Q: The target is carbon monoxide dehydrogenase from Chloroflexota, possibly a single domain of it: MKIANHYTFTAPRERIWPLIYDPAALAGLIPGCEKLEQVSPDEYRGQIQLRLPAVVGTYQTYVKLVEREEPSYCLFEGEVSGGPGSVKGTASFRLEALGEGETLMNYEGQGIISGPLGQLNSRFIEGIANTLIKQGLARLNQQAQK

The starting minibinder is: GDDDEDEVLEEIFEEAVEFVDELFDEIDRRRDDGNDSGGFLITIFIIIQLSLLYVLELLERRDDDDDDQ

The two are predicted to dock like this:
Amino acid sequence: MKIANHYTFTAPRERIWPLIYDPAALAGLIPGCEKLEQVSPDEYRGQIQLRLPAVVGTYQTYVKLVEREEPSYCLFEGEVSGGPGSVKGTASFRLEALGEGETLMNYEGQGIISGPLGQLNSRFIEGIANTLIKQGLARLNQQAQK
Amino acid sequence: GDDDEDEVLEEIFEEAVEFVDELFDEIDRRRDDGNDSGGFLITIFIIIQLSLLYVLELLERRDDDDDDQ
């Protein structure tokens, strides 16, 4: 699976960059995360317990900020596993100030979804991933308006 | 027919969107306690991975017909 797209924030880059990564707040933001252990600088491992109508379960999560070039670029690596499968991959985000208080983010991601089905249809999964990341980035944009 | 497959995939797509909305709503509830606003992008990354795993589970239920029993 590979995705690449862009999103325009209605906030200056200096407002967006601090919202990308804050290790002190990370565990408190992840729903259902009871324990998040730092295994190295910028590298975390934890357990997520979900009790939502669609999903009840325990998931192992791993995340690492592999590369950062403040205030313009970051690269995350991560994995979530639980139930019969796992998702792992990387995502990069590049920020460009457009002037007039706007910021363009170009993002690229790739990942592997492993389970009893083996390989999933890439176009369907890529469509979902693109929609969901834009949904999350819209929430980030709202946060940046404060 | 063909429309049945498209309808099932659309339902899965909508369930994934709804799943992500519920996770973000939970984040909003936790932040009302005056917690930090940092870590949003990395949290989004984790939430997307959870959502894709949820999609895998939904697809497995559809493909796990008991035709062979």

A: Every structure and outcome here is computed, with nothing measured in a lab.

Q: What happens with glutamate in place of the binder's Phe24, valine in place of Phe45 and arginine in place of Leu53?

A: Predicted affinity falls sharply, and the mutant has no reliable pose. In the parent, Phe24 on helix 1 rests against the target's Gly136 and Arg139. On helix 2, Phe45 and Leu53 cover target strand residues, including Phe76 and Val80 respectively. Adding charges and shrinking a ring probably spoils this packing, though the mutations cannot be judged separately.

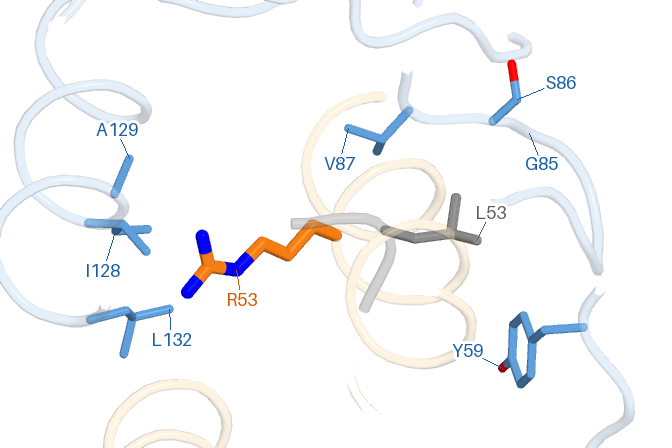
Arginine (orange) in place of Leu53 (gray), overlaid on the parent's pose, with target residues including Tyr59, Val87 and Leu132 in blue. The close-ups each come from a single predicted structure, whose polar contacts are dashed; the text goes by what most predictions agree on, which may be fewer bonds.

Q: And tryptophan in place of Gln49, on helix 2?

A: The predicted effect is negative. Glutamine hydrogen-bonds to the backbone of the target's Gly78 and touches Val80 and Val87. Tryptophan contacts all three but loses that bond, and helix 1 loses contacts with the target's Gln135. The bulky ring may shift the binder.

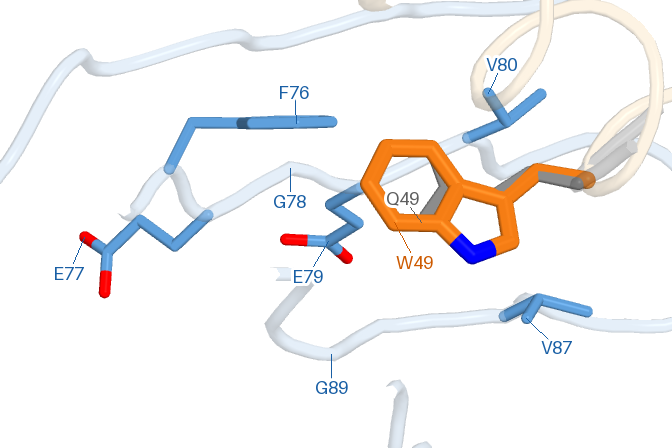
Tryptophan in place of Gln49, near the target's Gly78, Val80 and Val87.

Q: What about leucine in place of Phe19, on helix 1?

A: Predicted affinity is essentially unchanged. Phenylalanine reaches the target's Leu50, Leu52 and Val55, whereas leucine reaches only Val55. New packing elsewhere, including the binder's Ala16 against the target's Leu132, may compensate.

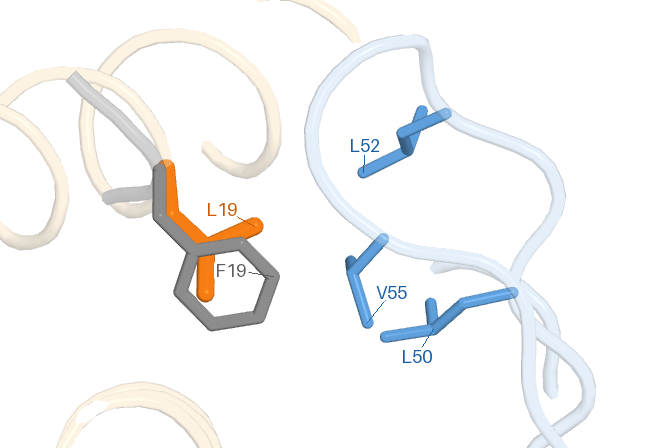
Leucine in place of Phe19, with the target's Leu50, Leu52 and Val55.

Q: Suppose helix 1 takes glutamate in place of Asp28 and tyrosine in place of Arg30?

A: The pair is predicted to destabilize the complex. Glutamate keeps aspartate's salt bridge to the target's Arg139. Arg30 hydrogen-bonds to the target backbone at Gly28 and Ile30; tyrosine keeps the Gly28 bond and leans on Leu29. The lost bond might matter, but either mutation could be responsible.

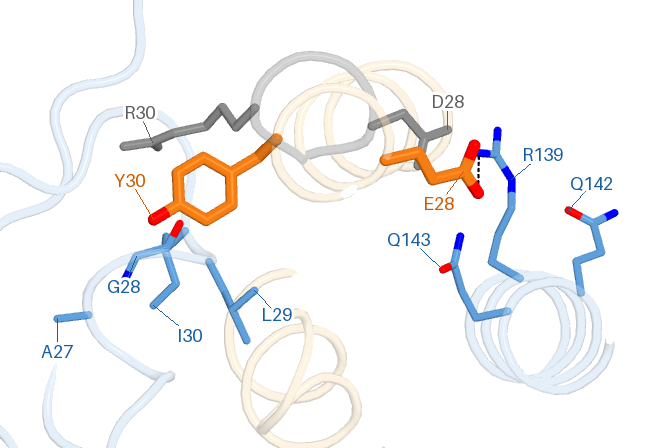
Glutamate in place of Asp28 and tyrosine in place of Arg30, near the target's Gly28, Ile30 and Arg139.

Q: How about lysine in place of Ala16 and isoleucine in place of Leu53?

A: The predicted effect is strongly negative, with no dependable pose. Ala16, on helix 1, grazes the target's Ile128 and Leu132, a greasy spot that may not accommodate a long, charged lysine. Isoleucine could also fit differently against the target's Tyr59 and Val80.

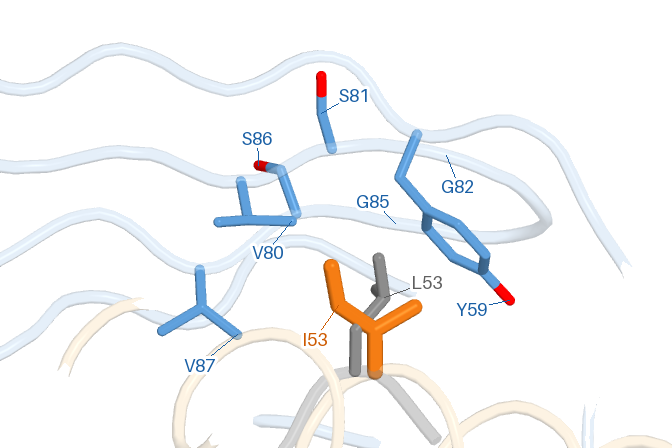
Isoleucine in place of Leu53, among the target's Tyr59, Val80 and Val87.

Q: What if helix 2 has tyrosine in place of Ile42 and phenylalanine in place of Gln49?

A: Predicted affinity falls. Tyrosine gains a hydrogen bond to the target's Thr61 but gives up isoleucine's contacts with Tyr21 and Phe76. Phenylalanine reaches the target's Tyr59 and Leu117 but cannot bond to Gly78. Helix 1 again loses contacts with Gln135, as with tryptophan, suggesting that rings fit poorly at position 49, though tyrosine may contribute.

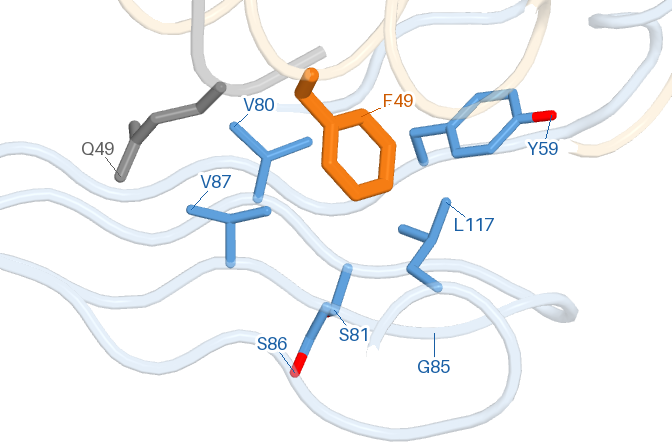
Phenylalanine in place of Gln49, near the target's Tyr59, Val80, Val87 and Leu117.

Q: And glutamate in place of Ile44, on helix 2?

A: The predicted effect is neutral. Both side chains lie against the target's Gly136, while binder contacts are gained around Leu19 and lost at Gln135 on the target. This position apparently tolerates a charge.

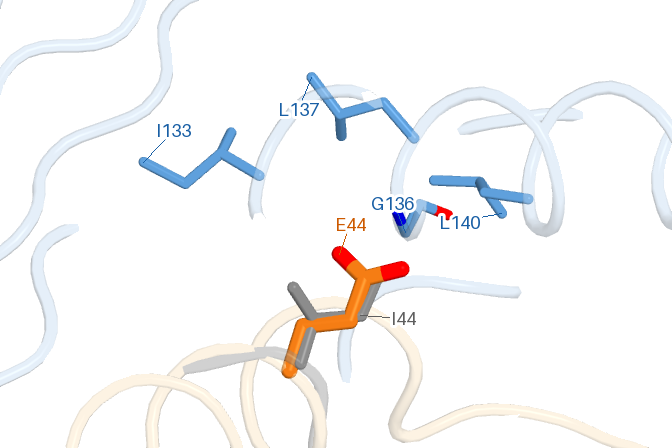
Glutamate in place of Ile44, beside the target's Gly136 and Leu140.

Q: What does tyrosine in place of Glu22 do on helix 1?

A: Predicted affinity holds steady. Glutamate only brushes the target's Leu52 and Pro53. Tyrosine settles against Leu52, but this seemingly peripheral contact brings no clear benefit.

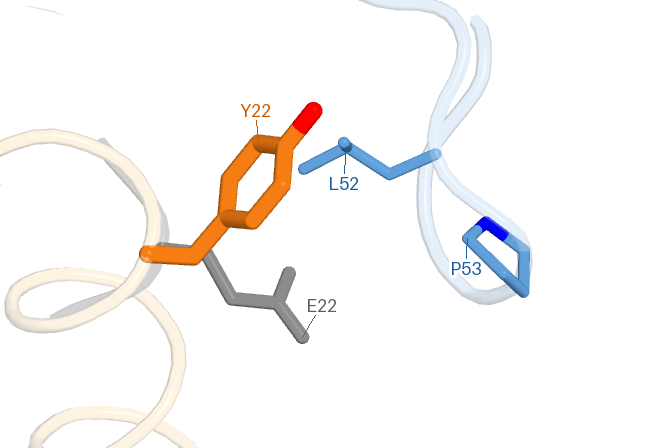
Tyrosine in place of Glu22, by the target's Leu52 and Pro53.

Q: What about threonine in place of Ser51 and valine in place of Leu53, both on helix 2?

A: They are predicted to stabilize the complex, and this mutant becomes the parent. Serine scarcely reaches the target's Leu132, while threonine, with its extra methyl, packs against it. Valine retains the target's Tyr59, Val80, Ser86 and Val87 but releases Ser81 and Gly85. The binder's Leu52 gains the target's Ile125 and Ile128, so the helix may sit more snugly, through either mutation or both.

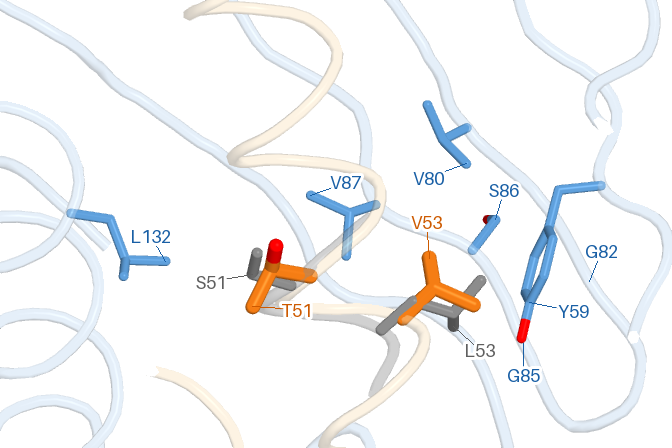
Threonine in place of Ser51 and valine in place of Leu53, with the target's Tyr59, Val80, Val87 and Leu132.

Q: And methionine in place of Phe24, with isoleucine in place of Gly38?

A: Predicted affinity drops steeply, leaving no trustworthy pose. Gly38, in the loop between the helices, makes a backbone hydrogen bond with the target's Asp22, and a branched side chain may disrupt that close approach. Methionine also removes the ring lying against the target's Gly136 and Arg139. Either could be costly.

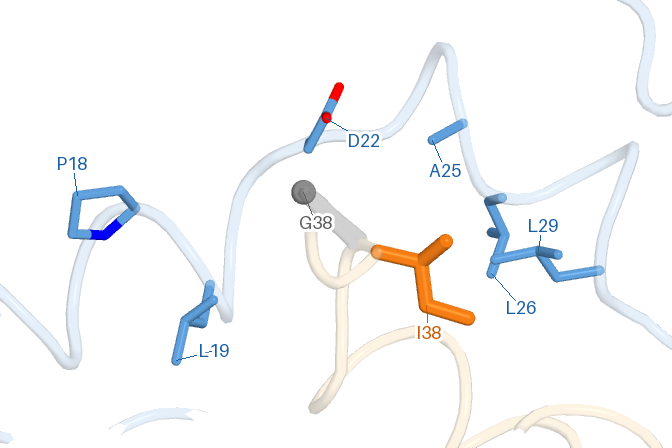
Isoleucine in place of Gly38, near the target's Leu19, Asp22 and Ala25.

Q: How does tyrosine in place of Phe40 fare, early in helix 2?

A: The predicted effect is positive, so tyrosine is carried forward. It keeps phenylalanine's backbone bond to the target's Leu19 and its contacts with Arg139 and Leu140, and adds packing against Leu19 and Gln143. A hydroxyl plausibly suits this partly polar edge, though no new hydrogen bond appears.

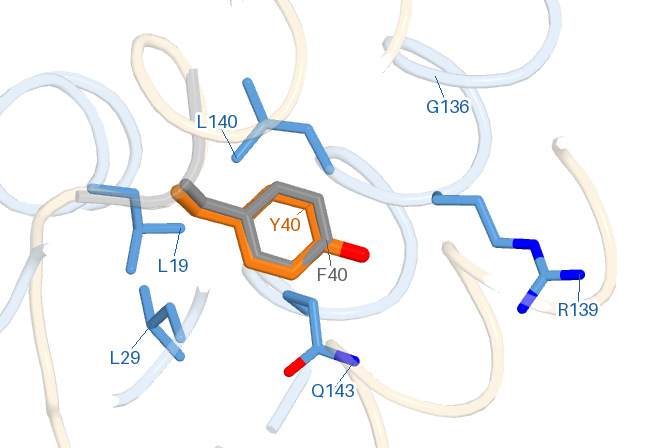
Tyrosine in place of Phe40, among the target's Leu19, Arg139, Leu140 and Gln143.

Q: Suppose we have valine in place of Arg31, serine in place of Asp36 and phenylalanine in place of Asp63?

A: Predicted affinity rises, and all three join the parent. On helix 1, valine gives up arginine's hydrogen bond to the target's Gln143. In the loop, serine removes a negative charge close to the target's Asp22. On helix 2, phenylalanine offers the target's Leu117 a hydrophobic partner instead of an acid. Less repulsion and better-matched packing could explain the gain, but no mutation is isolated.

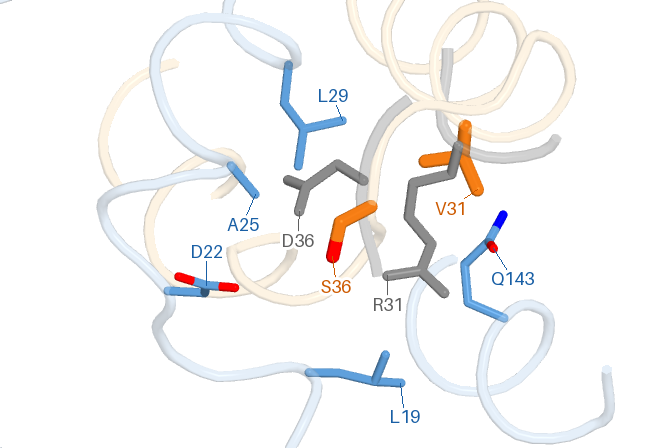
Valine in place of Arg31 and serine in place of Asp36, near the target's Asp22, Leu29 and Gln143.

Q: What about tyrosine in place of Leu9 and isoleucine in place of Leu56?

A: The predicted effect is negligible. On helix 1, tyrosine keeps leucine's contact with the target's Phe124 and adds a hydrogen bond to Asn121. On helix 2, isoleucine keeps the target's Ile113 but loses Pro84 and Gly85. These changes may cancel, or both may be minor.

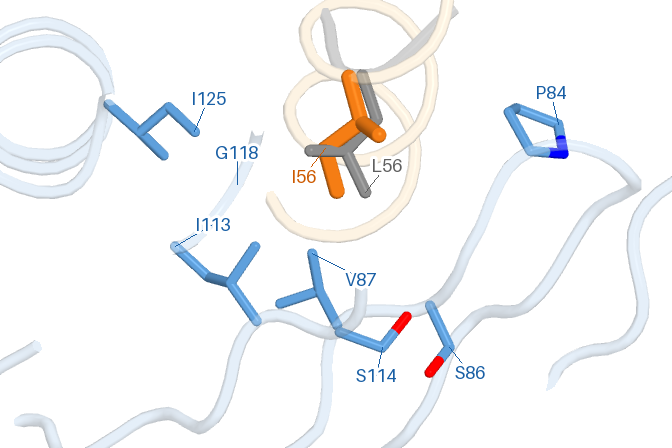
Isoleucine in place of Leu56, near the target's Pro84 and Ile113.

Q: And asparagine in place of Ile27, with leucine in place of Tyr54?

A: This mutant is predicted to destabilize the complex severely. Ile27, on helix 1, packs against the target's Pro31, while the polar asparagine touches Leu29 instead. On helix 2, leucine keeps tyrosine's contact with the target's Val55, but the binder's Phe19 loses its own. Weaker hydrophobic packing is plausible, though the contacts hardly explain so large a drop.

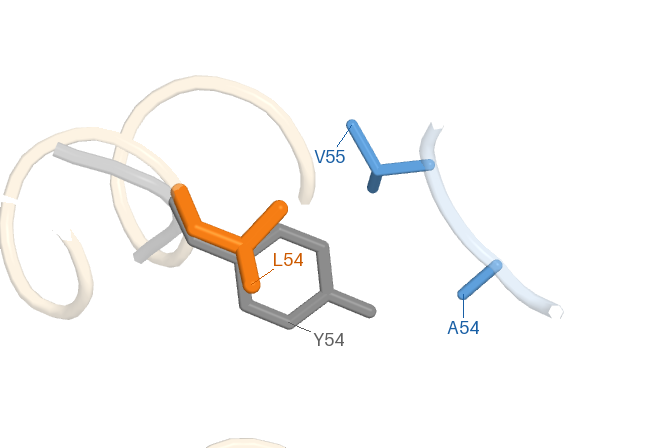
Leucine in place of Tyr54, beside the target's Ala54 and Val55.

Q: What if lysine in place of Ser37 accompanies isoleucine in place of Leu56?

A: Predicted affinity stays about level. Serine, in the loop, makes only glancing contacts, whereas lysine lies along the target's Leu19 and hydrogen-bonds to the backbone of Gln143. Isoleucine again keeps only the target's Ile113. Its presence in both neutral mutants suggests that position 56 tolerates it.

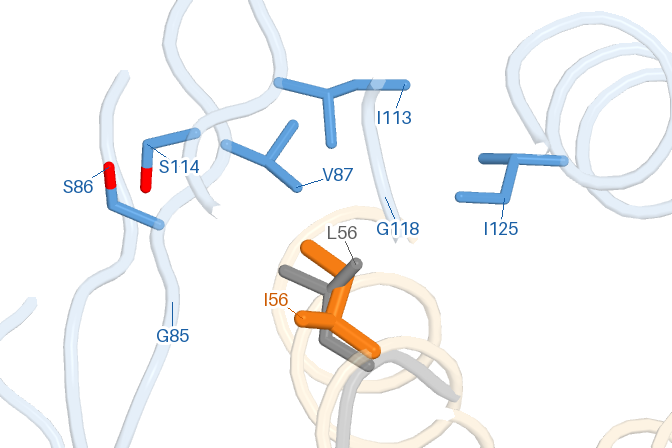
Isoleucine in place of Leu56, near the target's Gly85, Val87 and Ile113.

Q: How about asparagine in place of Arg30 and alanine in place of Ile42?

A: The predicted effect is about nil. Asparagine still bonds to the target backbone, at Gly28 and Leu29 rather than Gly28 and Ile30. Alanine loses the target's Tyr21 and Val63 but keeps Phe76 and the backbone bond to Ile20. Bonds to the backbone may matter more here than side-chain size.

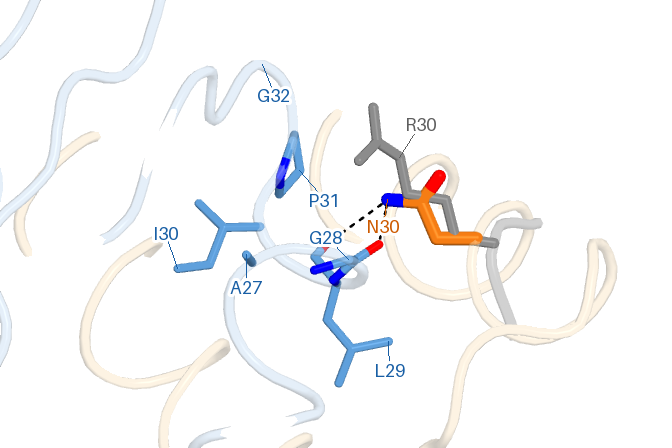
Asparagine in place of Arg30, along the target's Gly28, Leu29 and Ile30.

Q: Which design is best overall?

A: It is the parent carrying Val31, Ser36, Tyr40, Thr51, Val53 and Phe63. Its predicted affinity is far above that of the start, and its interface is modelled with confidence.

Its sequence is: GDDDEDEVLEEIFEEAVEFVDELFDEIDRRVDDGNSSGGYLITIFIIIQLTLVYVLELLERRFDDDDDQ

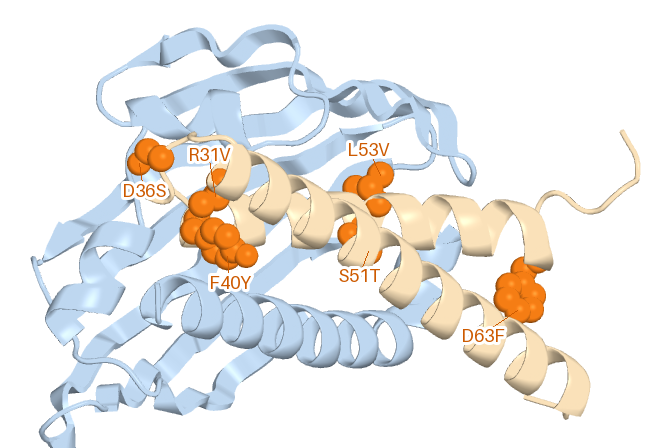
The final complex, with the target pale blue, the binder pale orange and the side chains that differ from the start as orange spheres.

Q: What does this target want from a binder?

A: The predictions favor a largely hydrophobic helix 2 lying between the target's strands and helices. The binder's Leu41, Phe45, Leu50 and Val53 cover the strands, while Ile48, Thr51 and Leu52 meet the target helix around Ile128 and Leu132. Tyrosine is preferred to phenylalanine at position 40. Threonine at 51 with valine at 53 is favored as a pair, and valine at 31, serine at 36 and phenylalanine at 63 as a group.

On helix 1, the best design keeps Phe24 against the target's Gly136, Ile27 against Pro31, acids at 21, 25 and 28 facing Arg139, and a hydrogen-bond donor at 30. Gly38 and residues 40 to 42 bond backbone to backbone with the target's Leu19 to Asp22. Binder positions 19, 22 and 44 tolerate the replacements tried.

The predictions argue against large rings at 49. Less certainly, since these mutations came in groups, they discourage positive charges at 16 or 53 and the loss of Phe24, Ile27, Gly38, Phe45 or Tyr54.